Side-chain replacements in a minibinder for a Streptomyces DSBA oxidoreductase

The target is a DSBA oxidoreductase from Streptomyces, possibly a single domain of the full protein. Its binding site spans helices and adjoining loops, mixing exposed hydrophobic side chains with charged ones.

Target sequence: MNDATSSAATPSVRPVLDVWCELQCPDCHAALEDLRALRAHYGDRLDIRLRHFPLAKHKHAYVAAQAAEEAIEQGQGWPYIEAVLARSGELAARGEKLLLEIAGELGLDAEELDTALIDGRHLLIVDADQAEGKAIGVTGTPTYVIGGERLDGGTSQEGLRARIEEIADRLLAEQG

Starting binder, 76 residues: SAVEELYDMLPELYRMIRDGFDNGADDDDLDAILAHYEASEARAEEILGLQTPAVQRAIAAKLRYARFLYDNLAAQ

Co-folded model of the target and the binder:
């Protein structure tokens, strides 16, 4: 909490990794280990952004995306996203009840999050992410974009994290 | 105004759908939800051309989501 060396201070151009993801998706659940590893390895040197891609076959896809956006607004985006992904199987059965439970467990304002789900305040962001994903050829989740390269991670794609790291390291070296 | 009316209608529609998921929805409940959706859609059609592109997209996203939720509720 008192870490003055956090990423709050210095604006810099840093590589961006966009991850089109859907929180009920089993393949995105399976990707959680890679996402955690990338976040731990690069810290604030790599800007990892979750981009929403709700899949029509998952009835809680949209509400989970909205909850994640509210958690981001409350300053707890990645802790919330990771917690929901870890329990994506429960999300399929429990829906909004799980989303509010996780918010409470993390100390978020769960009442404001509930209000956000009811008034739909984040739906435009979710829809815009999905539209952008479709425009660049995203057809499933997770899909990674870094350095202009799209990497599809829905089924097992051996070496995917290594490829992401290779691109990220190259981009970071070019800053120097 | 029609914009204020629509912005009141959509949160109520979502609440009706949530109640259906939480407590079950019989045919009368589903009929009421569908009627509310159709009224919201009709209201949106009346005003959409007068809105900025950002507002147009927001309204469209909200209606698409409501229809998605209704279809899932009705399928249970």
């Amino acid at each position: 909490m008192n870490d003055a060396t956090s990423s709050a201070a210095t604006p810099s151009v840093r590589p961006v990794l966009d991850v089109w993801c859907e929180l009920q998706c089993p393949d995105c659940h399976a990707a959680l280990e890679d996402l955690r590893a990338l976040r731990a390895h690069y810290g604030d040197r790599l800007d990892i952004r979750l981009r929403h891609f709700p899949l029509a076959k998952h009835k809680h896809a949209y509400v989970a995306a909205q909850a994640a956006e509210e958690a981001i607004e409350q300053g707890q985006g990645w802790p919330y996203i990771e917690a929901v992904l870890a329990r994506s199987g429960e999300l399929a059965a429990r829906g909004e009840k799980l989303l509010l439970e996780i918010a409470g467990e993390l100390g978020l304002d769960a009442e404001e999050l509930d209000t956000a789900l009811i008034d739909g305040r984040h739906l435009l962001i979710v829809d815009a992410d999905q539209a952008e994903g479709k425009a660049i050829g995203v057809t499933g989740t997770p899909t990674y974009v870094i350095g202009g390269e799209r990497l599809d991670g829905g089924t097992s794609q051996e070496g995917l994290r290594a490829r992401i790291e290779e691109i990220a390291d190259r981009l970071l070296a070019e800053q120097g | 105004s029609a914009v204020e009316e629509l912005y009141d209608m959509l949160p109520e529609l979502y609440r009706m759908i949530r109640d259906g998921f939480d407590n079950g929805a019989d045919d009368d409940d589903l009929d009421a939800i569908l009627a509310h959706y159709e009224a919201s859609e009709a209201r949106a059609e009346e005003i959409l051309g007068l809105q900025t592109p950002a507002v147009q997209r927001a309204i469209a996203a909200k209606l698409r989501y409501a229809r998605f939720l209704y279809d899932n509720l009705a399928a249970q």

All structures here are computed, so every effect on binding is a prediction rather than a measurement.

Helix 1 of the binder lies across target Ile118 and reaches the acidic Glu96 and Asp114. Helix 3 runs from target Leu124 and Asp127, past Leu123 and Tyr62, to Lys59. Each step makes one replacement in the parent, the best design up to that point.

Step 1, Y14Q, replaces a helix 1 tyrosine that rests against target Leu123. The variant is expected to be a much stronger binder and becomes the parent. Gln14 contacts target Ile118 instead, and binder Pro11 loses touch with target Asp119. A slimmer, flexible side chain may fit here more easily than a ring, though the contacts alone do not explain so large a gain.

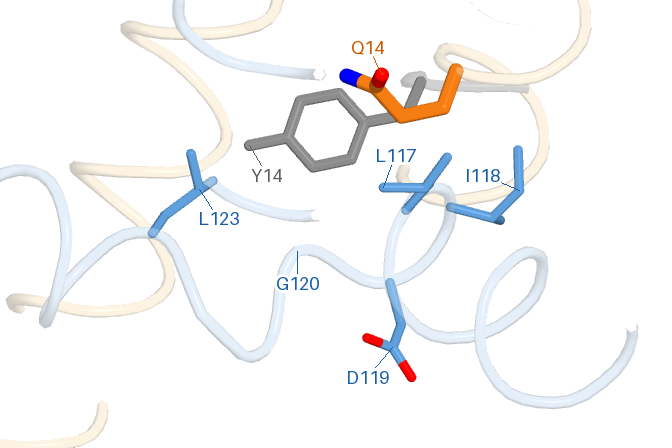
Y14Q near target Ile118 and Leu123, with the old side chain gray, the new one orange and target residues blue. Here and below, any dashes link polar atoms that lie close in one sampled model; the description keeps to bonds found in a majority of the models.

Step 2 is R18I. Arg18, on helix 1, forms salt bridges with target Glu96 and Asp114 and leans on Ile118. The replacement is predicted to impair binding severely and is dropped. No reliable bound arrangement emerges, probably because a short hydrocarbon side chain cannot pair with the target's carboxylates.

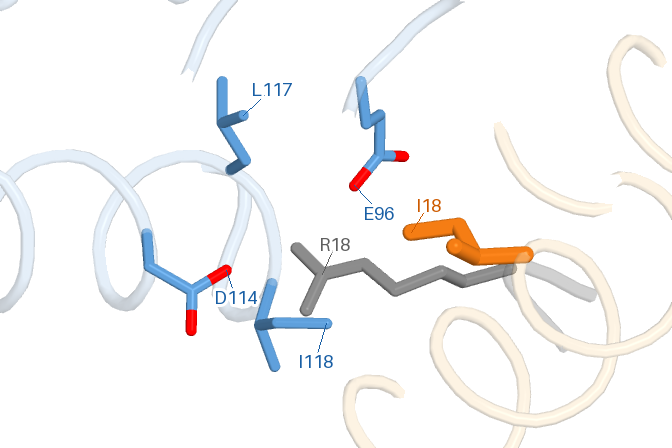
R18I laid onto the parent's pose, with target Glu96, Asp114 and Ile118.

In step 3, Y65I changes a helix 3 tyrosine that nestles against target Tyr62 and Leu123 and hydrogen-bonds to Gln66. A far weaker binder is expected, so the parent stands. The variant cannot be placed on the target with confidence. Isoleucine is hydrophobic, but its branched shape may be a poor substitute for a flat ring.

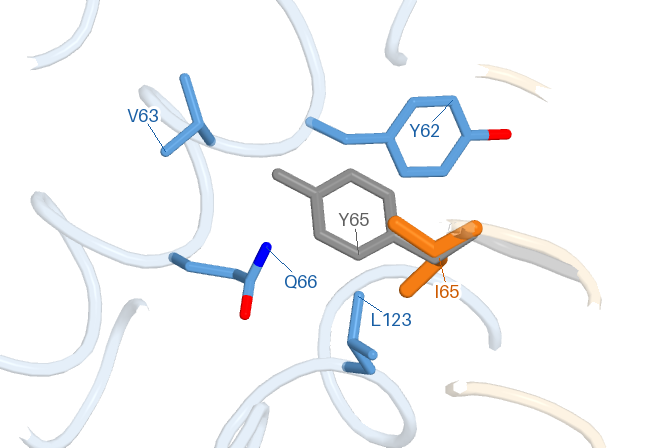
Y65I superimposed on the parent's pose, beside target Tyr62, Gln66 and Leu123.

Step 4, R18E, reverses the charge of the binder arginine that pairs with target Glu96 and Asp114. This is predicted to diminish binding sharply, and arginine stays. The model settles on no dependable complex. A likely cause is that the new carboxylate repels the acids that arginine attracts.

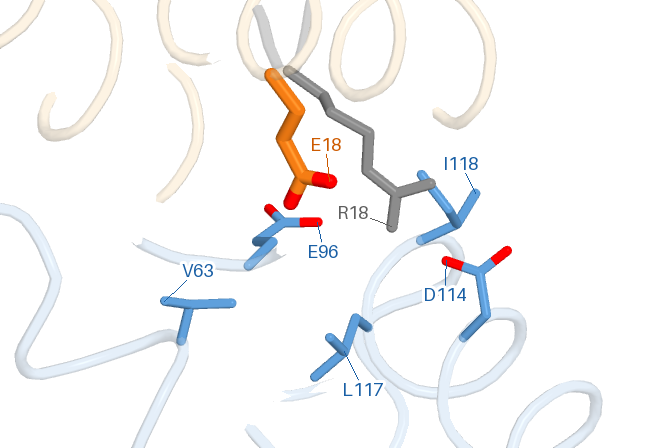
R18E laid onto the parent's pose, among target Glu96, Asp114 and Ile118.

Step 5 makes D22W on helix 1, where the aspartate only grazes target Lys97. The result is expected to be a much weaker binder and is set aside. Its position on the target is uncertain. The bulky indole may crowd this edge of the site, and any attraction between the aspartate and the lysine would also be lost.

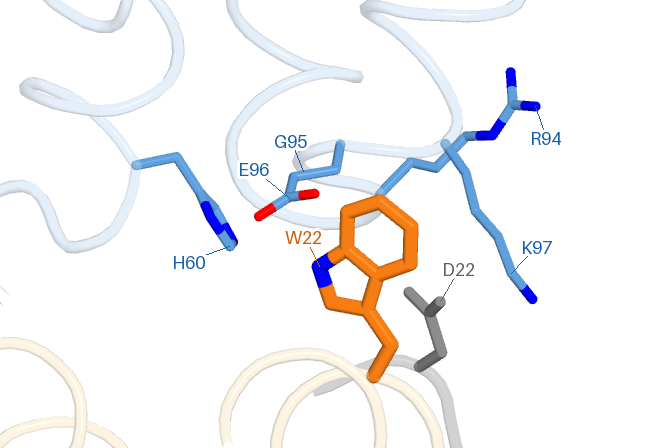
D22W overlaid on the parent's pose, near target His60, Glu96 and Lys97.

In step 6, A58D replaces a helix 3 alanine that, in this parent, only brushes target Leu124. The replacement is predicted to improve binding and is carried forward with Y14Q. Asp58 makes similarly faint contact with that leucine, so the contacts leave the gain unexplained.

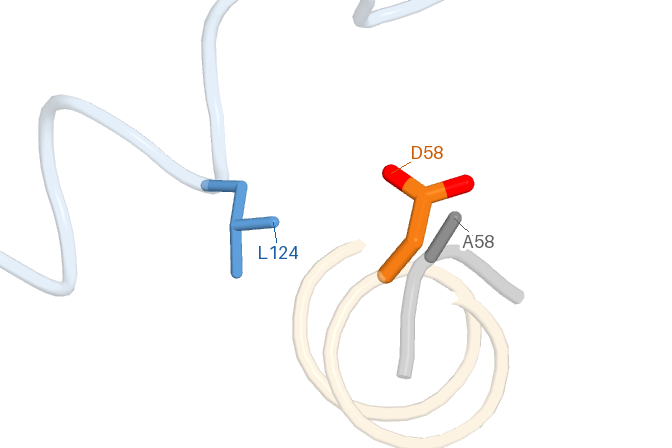
A58D beside target Leu124.

Step 7, R18K, puts lysine in place of the binder arginine that links target Glu96 and Asp114 and touches Ile118. Binding is predicted to be greatly impaired, and the parent is retained. Lys18 keeps only the salt bridge to target Glu96, while binder Lys62 loses its hydrogen bond to the backbone of target Asp119. Positive charge alone seems insufficient. Arginine's longer reach and broad guanidinium group probably let it span acids that lysine's amine cannot.

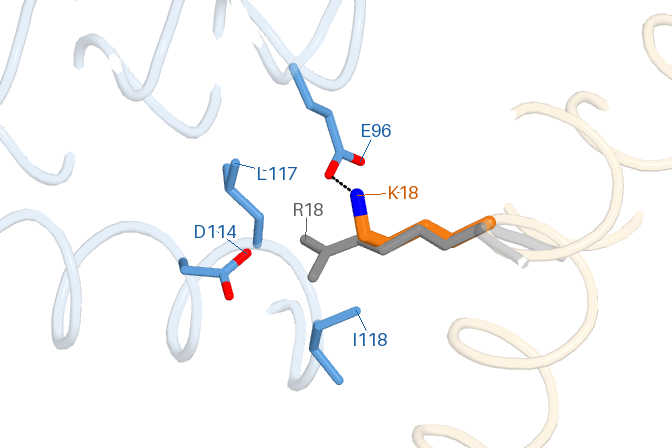
R18K with target Glu96, Asp114 and Ile118.

Step 8 is R15W, at a helix 1 arginine that lies against target Ile118. This variant is expected to be a far weaker binder and goes no further. Trp15 still touches that isoleucine, and binder Lys62 gains a hydrogen bond to the backbone of target Gly120. These contacts do not account for the loss, although removing a positive charge near an acidic surface may contribute.

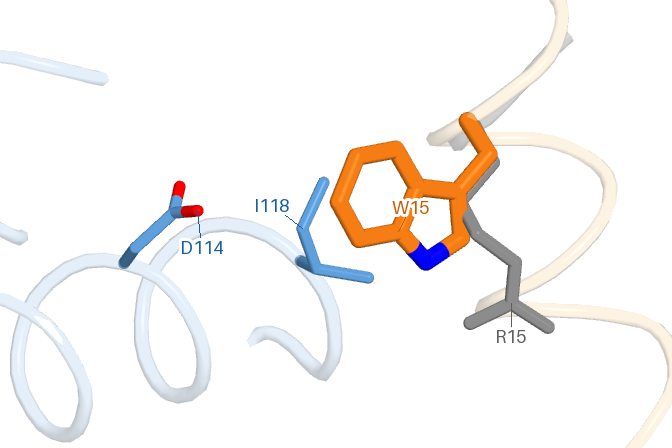
R15W next to target Asp114 and Ile118.

In step 9, R18Q substitutes a neutral amide for the binder arginine that is salt-bridged to target Glu96 and Asp114. It is predicted to diminish binding greatly, leaving the parent in place. No trustworthy pose results. Glutamine can donate hydrogen bonds, but presumably lacks the length and charge to hold both acids.

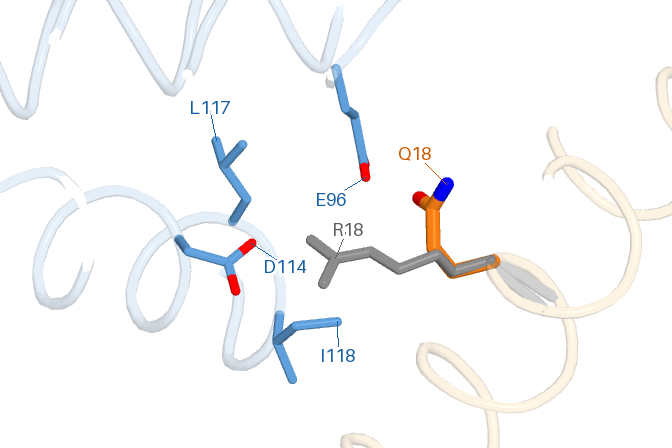
R18Q laid onto the parent's pose, with target Glu96, Asp114 and Ile118.

Step 10, A54G, removes a helix 3 methyl group that scarcely reaches target Leu124. Predicted binding is essentially unchanged, and the parent keeps alanine. Gly54 is just as peripheral, which suggests that the methyl adds little to the interface.

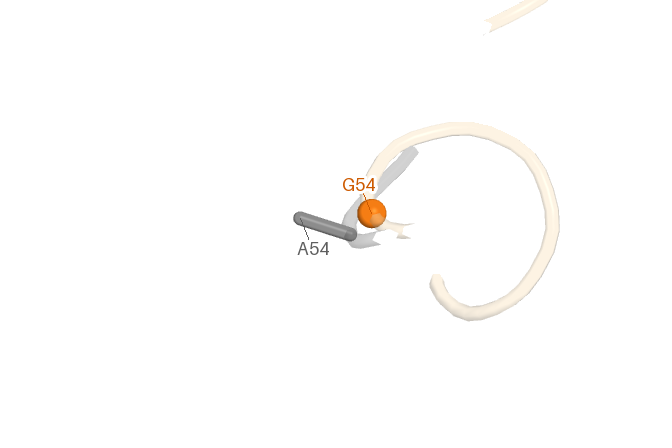
A54G, with no target residue close enough to be drawn.

Step 11 makes K62M on helix 3. The lysine hydrogen-bonds to the backbone of target Asp119 and lies along Gly120 and Leu123. With methionine the design is expected to be a much weaker binder, so lysine remains. The variant has no well-defined placement. Methionine offers a similar flexible chain but cannot donate a hydrogen bond, which points to the charged amine as the important feature.

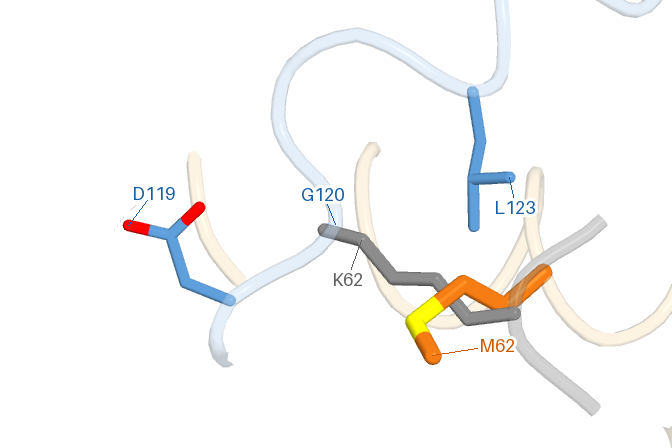
K62M beside target Asp119, Gly120 and Leu123.

In step 12, Y65N puts a small amide where the binder's ring meets target Tyr62, Gln66 and Leu123. The replacement is predicted to impair binding heavily and is not kept. Asn65 retains a hydrogen bond to target Gln66, bonds to the backbone of Leu117 and Ile118, and touches Gly120, but the binder shifts. Its Gln14 gains contact with target Asp119, while its Arg15 and Arg18 leave target Ile118 and the Arg18 salt bridge to target Glu96 breaks. The new polar contacts apparently cannot make up for the missing ring and the disturbance to helix 1.

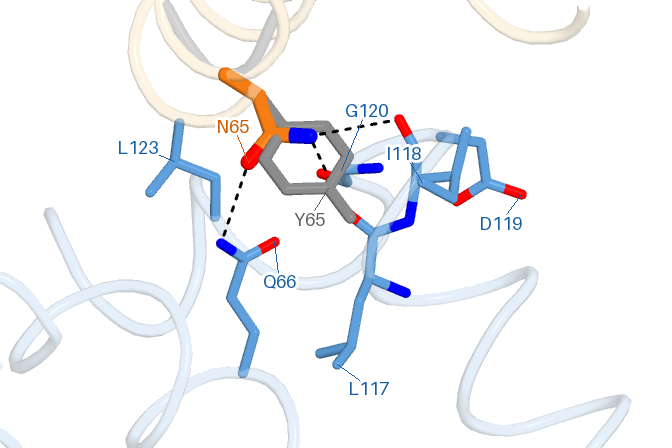
Y65N with the old binder laid onto the new pose, near target Gln66, Leu117, Ile118 and Gly120.

Step 13 is L69R, at a helix 3 leucine in marginal contact with target Lys59. It is predicted to boost binding and joins Y14Q and A58D in the parent. Arg69 forms a salt bridge with target Glu96. On helix 1, Arg18, Phe21 and Asp22 now press against target Glu96, His60 and Lys97, respectively. The added charge pair probably helps seat both helices against this side of the site.

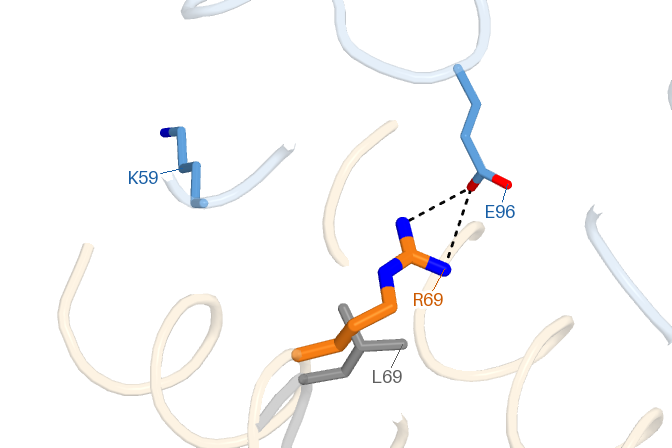
L69R with target Lys59 and Glu96.

Step 14, Y65H, exchanges the binder tyrosine that sits against target Tyr62, Gln66 and Leu123 and hydrogen-bonds to Gln66. The variant is expected to bind about as well as the parent, which keeps tyrosine. His65 preserves the packing with target Tyr62 and Leu123 without the Gln66 contacts, and binder Arg69 gains contact with target Val63. Set beside isoleucine and asparagine, albeit in earlier parents, this suggests that a flat aromatic ring matters more than the hydrogen bond.

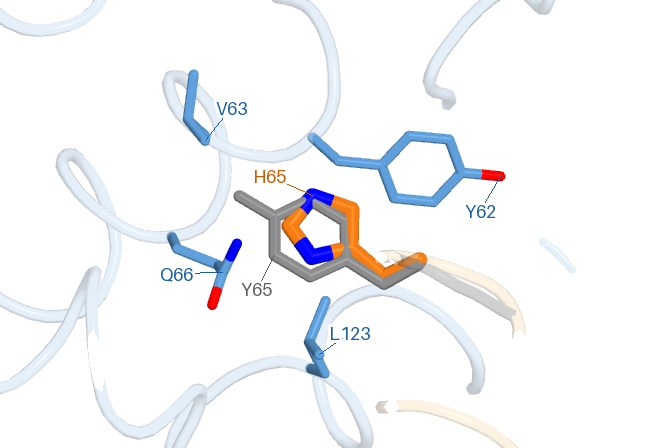
Y65H among target Tyr62, Val63, Gln66 and Leu123.

Step 15 repeats R18Q, now with Arg69 in the binder. Here Arg18 lies against target Glu96 and Ile118 and forms salt bridges with Glu96 and Asp114. A much weaker binder is again expected, and the parent stands. Gln18 touches and hydrogen-bonds to target Glu96, and binder Asp58 settles against target Leu124. However, position 18 loses its salt bridges and its contact with target Ile118, and Arg69 loses its own bridge to Glu96. Arg69 thus appears to depend on Arg18 and cannot stand in for it.

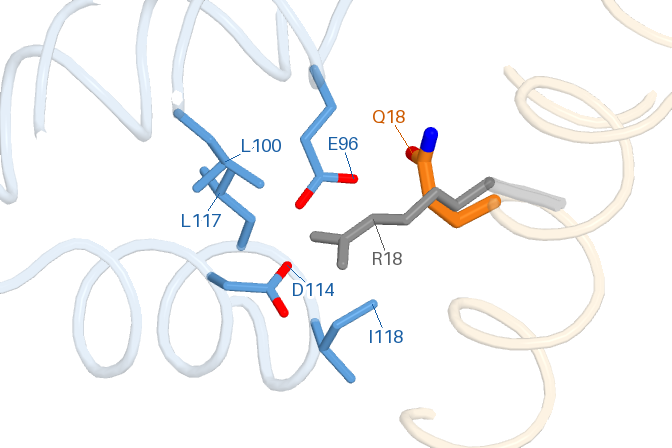
R18Q near target Glu96, Leu100, Asp114 and Ile118.

In step 16, N72G removes a helix 3 side chain that rests on target Lys59. No appreciable change in binding is predicted, and asparagine is retained. Gly72 hardly reaches that lysine, but binder Phe21 now contacts it. Either the asparagine contributes little or the phenylalanine compensates.

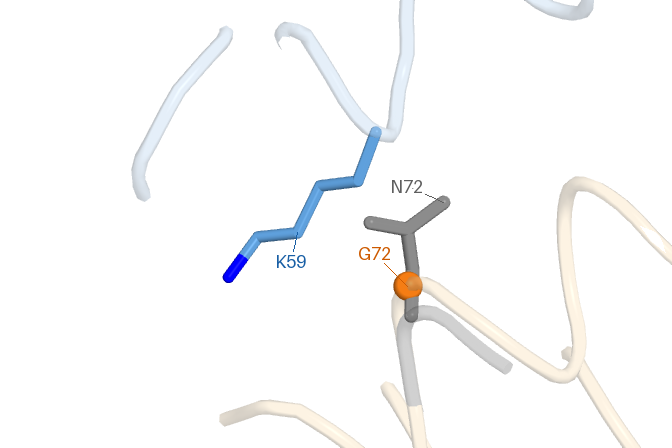
N72G beside target Lys59.

The best design overall is the parent from step 13, carrying Y14Q, A58D and L69R. It is expected to be a much stronger binder than the starting design, and its interface is modelled with confidence.

Final sequence: SAVEELYDMLPELQRMIRDGFDNGADDDDLDAILAHYEASEARAEEILGLQTPAVQRDIAAKLRYARFRYDNLAAQ

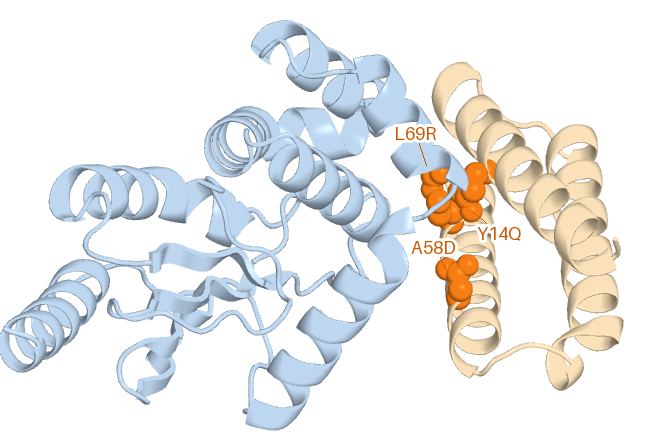
The whole final complex, with the target pale blue, the binder pale orange and side chains that differ from the start as orange spheres.

The predictions favor a binder that meets this target's acids with well-placed arginines. The clearest preference is for arginine at binder position 18, spanning target Glu96 and Asp114, with another at 69 sharing Glu96. They also favor lysine at 62, bonded to the backbone of target Asp119, and an aromatic ring at 65, tyrosine or histidine, against target Tyr62 and Leu123. Glutamine is preferred to tyrosine at 14, beside target Ile118, and aspartate to alanine at 58, for reasons that remain unclear. Binder Arg64 pairs with target Asp127, and binder Phe68 covers target Ala56, Lys59 and Tyr62, but neither is tested by replacement.

Binder positions 54 and 72 each accept glycine with little predicted effect. The predictions argue against giving up Arg18, even for lysine, against methionine at 62, against isoleucine or asparagine in place of the ring at 65, and against tryptophan in place of the charged residues at 15 and 22.